Side-chain changes in a minibinder against a DUF192 protein

The binder covered a surface made largely of loops and rich in aromatic side chains on its target, a DUF192 domain-containing protein from the Microgenomates group. All structures and binding outcomes described here were predicted by computer, and none was measured.

Target sequence: MVGVAFKKNITPVYFETRWGLHTFFVRKPIDVVICDDNFIVRKIMRNLKPWKVLFWDPRYKKVLELPLNYKKYSKVKIGDRIQF

Starting sequence of the 78-residue binder: MTAEEILKKFQNREISAKEAAKLFVKLIHREGGSDEIQEAFNQVIKETRERGDEEGLKAMAAVALADGISPSGDYYND

Here is the predicted structure of the unmutated complex.
Amino acid sequence: MVGVAFKKNITPVYFETRWGLHTFFVRKPIDVVICDDNFIVRKIMRNLKPWKVLFWDPRYKKVLELPLNYKKYSKVKIGDRIQF
Amino acid sequence: MTAEEILKKFQNREISAKEAAKLFVKLIHREGGSDEIQEAFNQVIKETRERGDEEGLKAMAAVALADGISPSGDYYND
């Protein structure tokens, strides 16, 4: 299964999951954007540190993991429609 | 069992970090994720780390993965 694991440099990673995300074994904080099926942002967690769990409403499954303050999504807000 | 009750049992040493993770996952599957469950789960992780319980942390990660909580993060291989 994919996430940002096993990469020398973090790039955006897109995947679908409903039950949550954990940052065990992560070496750097990340930003996370959760979208519904219409690509509308429903949850944003910025600066999610290592050794944490993140949960959200399981109706939503589109997950975008990002380096901190990744330029393309640094200003994204709840309710925006975005493109992965 | 509520997220607060799971946390209290862990803090009282009635259950292990692994057992707490299993109970949290069952709760999430039953009720969906919530801020209360997230905060309690994160507190267990924090206290497990403070105890120096590396095997407990690995067990918690394994439980999370087995039950659909997706791993993430930055794994550097130099």

At the start, the binder's second helix set Ile28 against target Phe55 and His29 against target Trp19. Its third helix lay along the target from Trp51 to Phe55, and its fourth met target Phe24, Phe25 and Trp51. In the loop that followed, binder Ser70 and Ser72 formed backbone hydrogen bonds with the target. Each round made changes to the working design, the best one up to that point, and was judged against it.

Round 1 put tryptophan in place of Gly73 and arginine in place of Tyr76, and was predicted to be neutral. Where the glycine had only grazed target Glu65, the tryptophan hydrogen-bonded to it through the backbone and rested on target Val13. The arginine brushed target Phe15, whereas the tyrosine had had no lasting partner. The added contact brought no evident advantage, and neither change was kept.

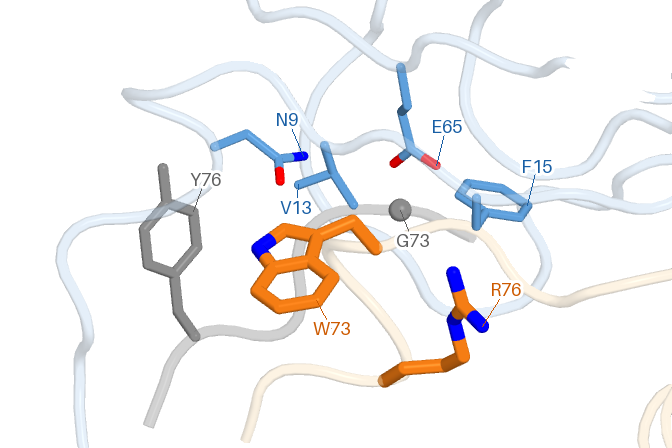
Tryptophan in place of Gly73 and arginine in place of Tyr76 near target Val13, Phe15 and Glu65, with old side chains gray, new ones orange and target residues blue. Throughout, dashed lines are the polar contacts of just the one model drawn; the discussion ignores those that don't recur across predictions.

In round 2, proline in place of Asp74 and glutamate in place of Tyr76 left predicted binding about the same. The aspartate had skimmed target Ile10, Val26 and Arg27, and the proline merely skimmed target Val13. Position 76 stayed unengaged, and binder Met60 left target Phe24. The working design stood.

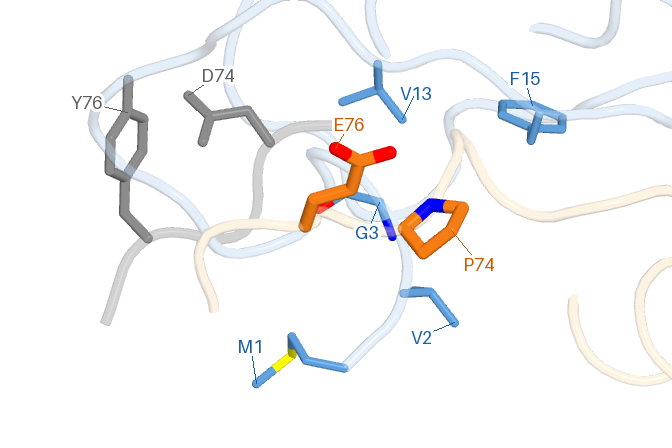
Proline in place of Asp74 and glutamate in place of Tyr76, with target Val13 and Phe15.

Phenylalanine in place of Gly33 and tryptophan in place of Phe41, in round 3, were predicted to weaken binding greatly. The glycine had sat at the fringe of target Phe55, Trp56 and Pro58, while binder Phe41 had pressed against target Val53 and Phe55. The variant could not be placed reliably on the target, so it offered no contacts to interpret. Crowding by either larger side chain was one possible cause.

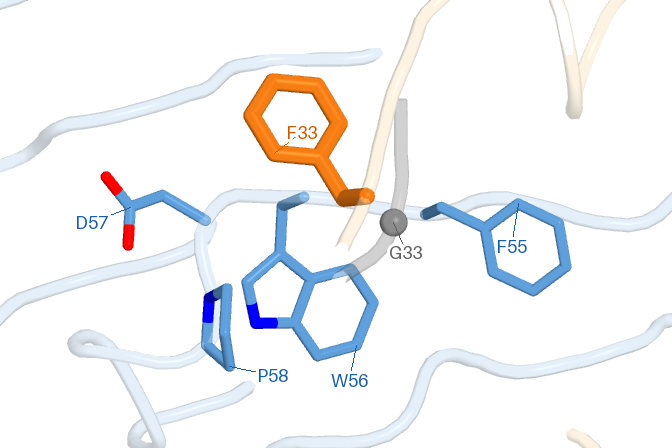
Phenylalanine in place of Gly33, with target Phe55, Trp56 and Pro58.

Round 4 brought aspartate in place of His29 and arginine in place of Gly68, which were expected to reduce affinity. The aspartate gave up the histidine's contact with target Trp19, and the arginine reached that ring from the loop. Binder Leu65 gained target His22, while binder Met60 lost target Phe24. The arginine may have been a poor substitute at the ring, or the loop may have needed glycine's flexibility.

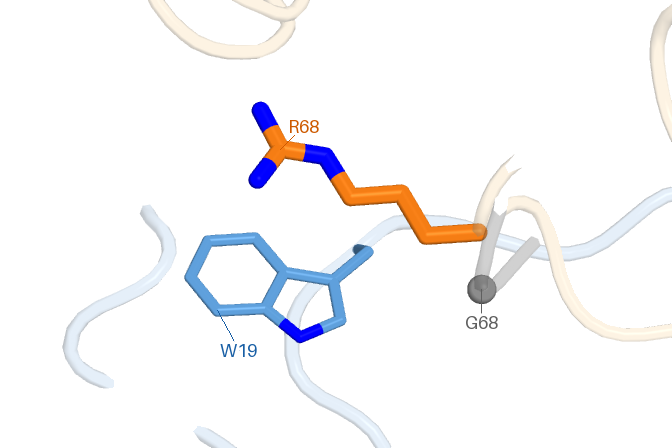
Arginine in place of Gly68, beside target Trp19.

With phenylalanine in place of His29 and methionine in place of Ile37, the round 5 variant was predicted to bind more weakly. The phenylalanine still lay against target Trp19, but the methionine scarcely reached target Phe55, on which the isoleucine had rested. Binder Met60 also lost target Phe24. Looser hydrophobic packing was a plausible cause, though neither change was tested alone.

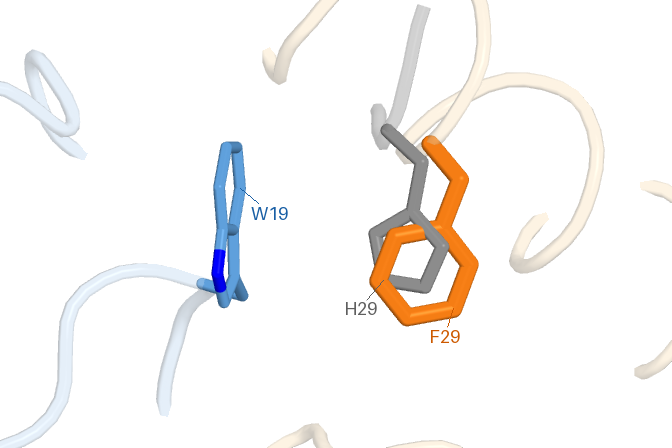
Phenylalanine in place of His29, beside target Trp19.

Round 6 paired phenylalanine in place of His29 with leucine in place of Ile69, and was expected to hurt binding. This time the phenylalanine found no stable partner. The isoleucine had nestled among target Gly20, Leu21, His22 and Phe55, whereas the leucine traded Leu21 and His22 for Trp19. Binder Met60 again left target Phe24. Leucine and isoleucine differ only in branching, so shape may have mattered as well as hydrophobicity.

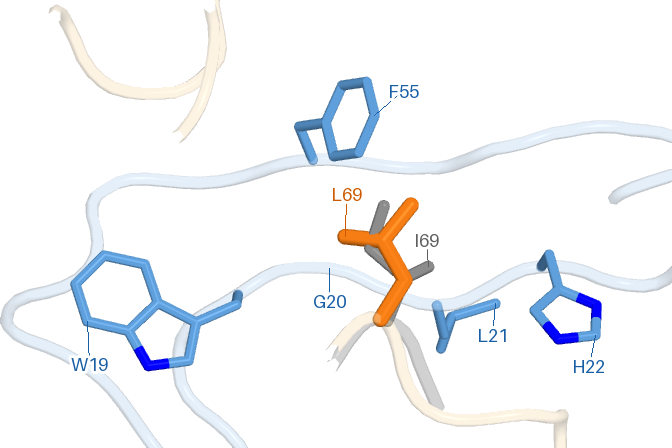
Leucine in place of Ile69, among target Trp19, Gly20, Leu21, His22 and Phe55.

In round 7, glutamine in place of Leu57 and tyrosine in place of Asp74 were predicted to strengthen binding. The glutamine leaned on target Trp51, as the leucine had. Unlike the loosely engaged aspartate, the tyrosine settled among target Asn9, Val13, Ile30, Glu65 and Leu66, and hydrogen-bonded to the target backbone at Thr11 and Glu65. Binder Asp78 also gained a salt bridge to target Arg27. A ring tipped with a hydroxyl suits a hydrophobic pocket edged with backbone groups, making tyrosine the likelier contributor, although it was not isolated. Both changes entered the working design.

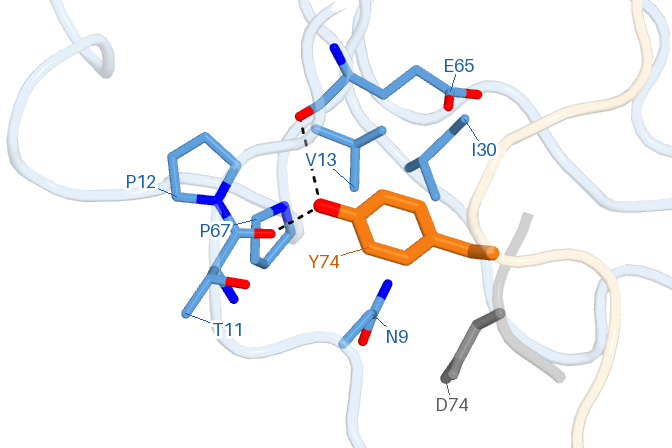
Tyrosine in place of Asp74, among target Asn9, Thr11, Val13, Ile30 and Glu65.

Histidine in place of Ser70 and valine in place of Tyr74 made up round 8, which was predicted to be deleterious. The histidine kept the backbone bonds to target Gly20 and His22 and reached target Phe15, but lost the serine's hydrogen bond to target Thr17. The valine, short and without a hydroxyl, met only target Ile10 and Ile30. A salt bridge from binder Asp35 to target Lys43 also disappeared. Any of these losses could have contributed.

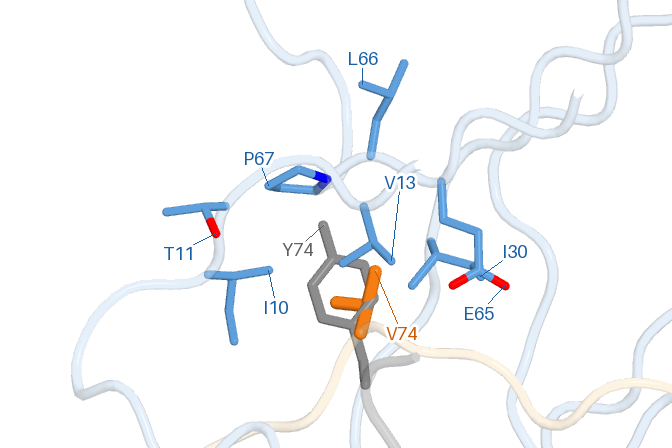
Valine in place of Tyr74, with target Ile10, Val13, Ile30 and Glu65.

Round 9 put leucine in place of Ile28 and glutamine in place of Asp78, and was expected to enhance affinity. The leucine retained target Phe55 and added target Trp19, spanning the two rings. The glutamine lay against target Arg27 without the former salt bridge. Elsewhere, binder Gly33 gained a backbone hydrogen bond with target Trp56, and binder Tyr76 met target Phe6. These gains may have outweighed the lost charge pair, and both changes were carried forward.

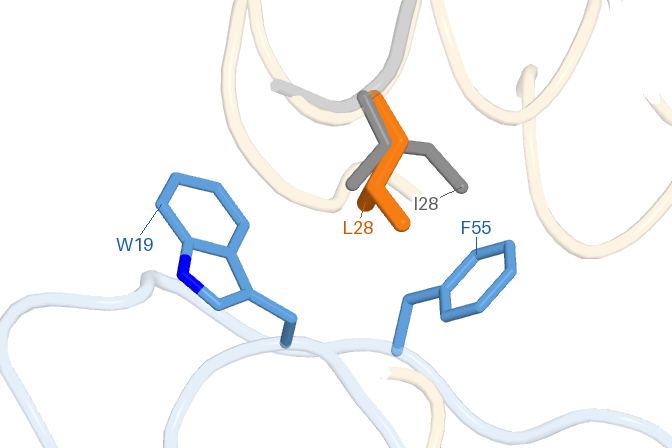
Leucine in place of Ile28, with target Trp19 and Phe55.

The round 10 variant, with methionine in place of Ile69 and tyrosine in place of Ser70, was predicted to bind far more weakly. The methionine gave up target Gly20 and Leu21 for Val53. The tyrosine, like histidine before it, reached target Phe15 but lacked the hydrogen bond to target Thr17. Binder Gly33 and Tyr74 also lost target Trp56 and Lys8, respectively. Together with rounds 6 and 8, this suggested a close fit around the original isoleucine and serine.

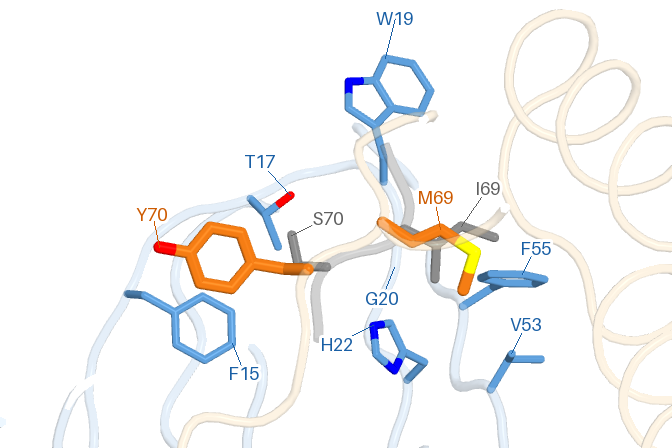
Methionine in place of Ile69 and tyrosine in place of Ser70, with target Phe15, Thr17, His22, Val53 and Phe55.

In round 11, valine in place of His29 and aspartate in place of Asn42 were expected to reduce affinity sharply. The short valine hardly reached target Trp19, and binder Leu28 lost that ring too. The bonds from binder Gly33 to target Trp56 and from binder Asp35 to target Lys43 also went. The aspartate preserved the asparagine's contacts with target Lys52 and the Val53 backbone. Uncovering the tryptophan was a plausible cause, but the new charge at the interface may also have been costly.

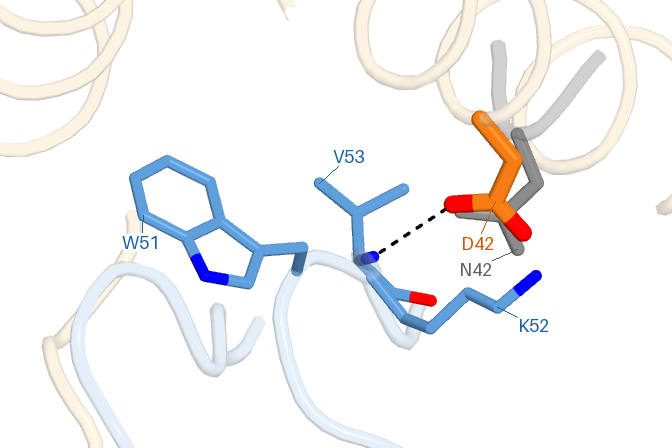
Aspartate in place of Asn42, beside target Trp51, Lys52 and Val53.

Methionine in place of His29 and tyrosine in place of Gly73, in round 12, were predicted to be neutral. The methionine maintained contact with target Trp19. The tyrosine kept the glycine's backbone bond to target Glu65 and added target Val13, while binder Pro71 and Tyr74 lost target His22 and Lys8, respectively. As in round 1, a ring at position 73 seemed merely tolerated, and the changes were set aside.

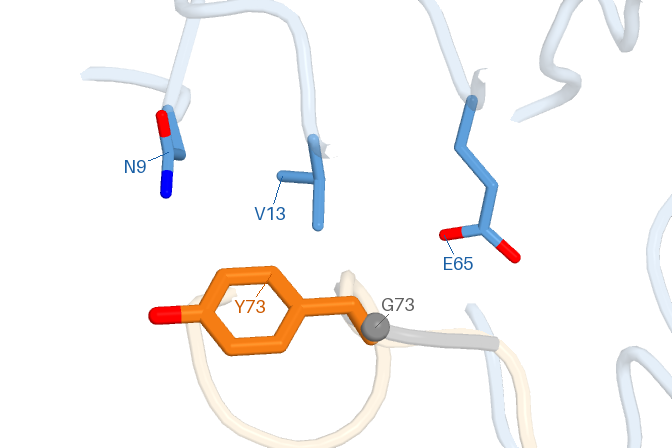
Tyrosine in place of Gly73, near target Asn9, Val13 and Glu65.

Round 13 combined phenylalanine in place of His29 with glutamate in place of Gln38, and was expected neither to help nor to hurt. The phenylalanine stayed on target Trp19. The glutamate kept the glutamine's contacts with target Leu54 and the Phe55 backbone and added a salt bridge to target Lys43, while binder Ser70 lost its bond to target Thr17. Neither change was kept, but the result hinted that phenylalanine's companion changes had caused the setbacks of rounds 5 and 6.

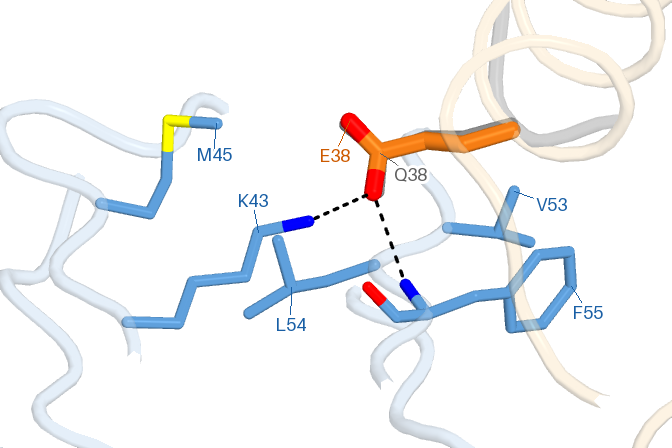
Glutamate in place of Gln38, with target Lys43, Leu54 and Phe55.

With serine in place of Arg49 and serine in place of Ala61, round 14 left expected affinity essentially unchanged. Position 49 lost target Trp51, suggesting that this contact was dispensable, while the small serine at 61 still fitted against target Phe24 and Phe25. New contacts from binder Tyr74 and Tyr76 to target Thr11 and Arg27 may also have offset a loss. The working design remained as it was.

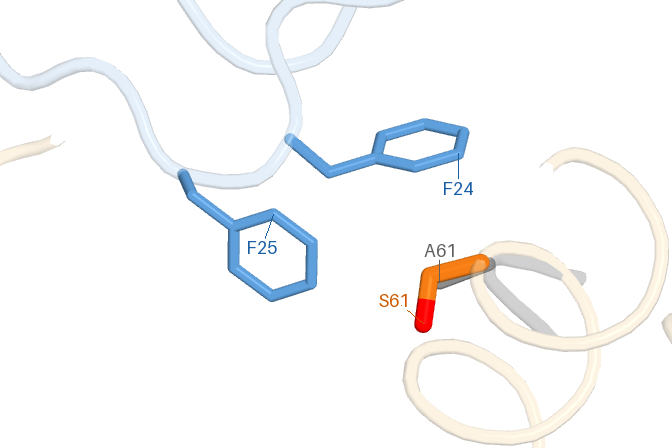
Serine in place of Ala61, beside target Phe24 and Phe25.

Round 15 brought proline in place of Gly33 and glutamate in place of Leu65, and was predicted to be beneficial. The proline exchanged the glycine's backbone bond for packing against target Trp56 and Pro58, in keeping with proline's liking for aromatic faces. The leucine had lacked a lasting partner, but the glutamate touched and hydrogen-bonded to target His22. Binder Gln38 gained packing on target Val53 and Phe55, and binder Gly68 bonded to target Thr17, while binder Asp35 and Ala61 lost target Lys43 and Phe25. Either change could have driven the gain, and both were kept.

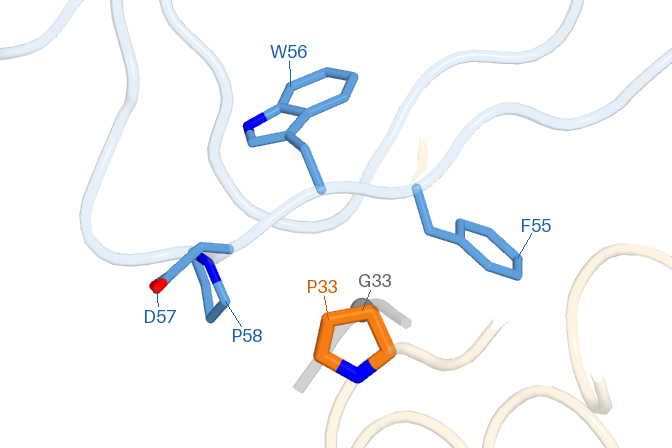
Proline in place of Gly33, with target Phe55, Trp56 and Pro58.

In round 16, phenylalanine in place of Arg49 and tryptophan in place of Gly68 were predicted to be strongly deleterious. The phenylalanine lost target Trp51, a loss already tolerated with serine. The tryptophan lay on target Trp19 without the glycine's backbone bond to target Thr17, and binder Gln38 left target Val53. Taken with round 4, this pointed toward position 68, where the loop may have required glycine's small size or backbone freedom.

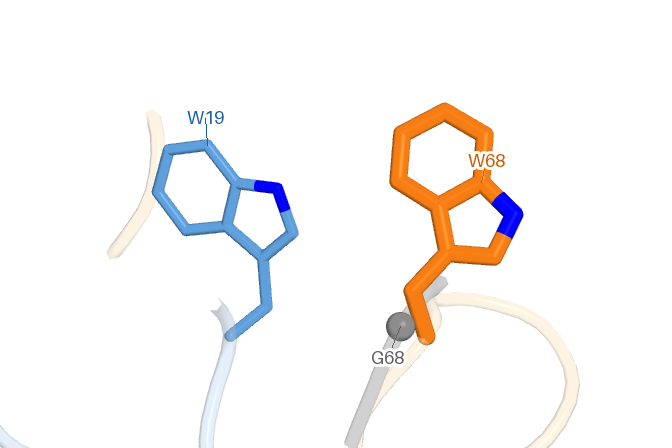
Tryptophan in place of Gly68, beside target Trp19.

The best design overall came from round 15 and was predicted to bind far more tightly than the start, with a confidently modelled interface. Its changed residues were Leu28, Pro33, Gln57, Glu65, Tyr74 and Gln78.

Final sequence: MTAEEILKKFQNREISAKEAAKLFVKLLHREGPSDEIQEAFNQVIKETRERGDEEGQKAMAAVAEADGISPSGYYYNQ

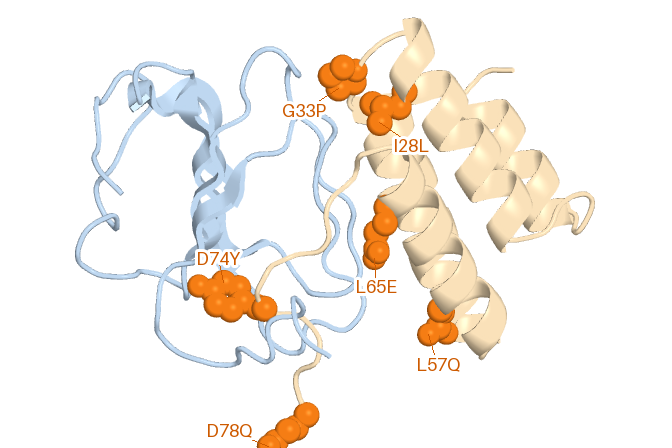
The final complex, with the target pale blue, the binder pale orange and side chains that differ from the start as orange spheres.

The predictions favored a binder that covered the target's aromatic rings while hydrogen-bonding to its backbone. Around target Trp19 and Phe55, that meant leucine at binder position 28, isoleucine at 37, phenylalanine at 41, and a side chain at 29 long enough to reach the tryptophan. Binder Gln38 and Asn42 supplied bonds to the target backbone. Proline at 33, against target Trp56, and glutamate at 65, against target His22, were favored as a pair. In the binder's last loop, the preference was for Gly68, Ile69 and Ser70, with tyrosine at 74 filling the pocket by target Val13 and Ile30.

Binder positions 49, 73 and 76 appeared more forgiving. The predictions disfavored variants with bulky residues at 68 or 70, reshaped side chains at 37 or 69, aspartate or valine at 29, aspartate at 42, valine at 74, or large rings at 33 and 41 together. Because changes came in pairs, each of these single-position preferences remained an inference.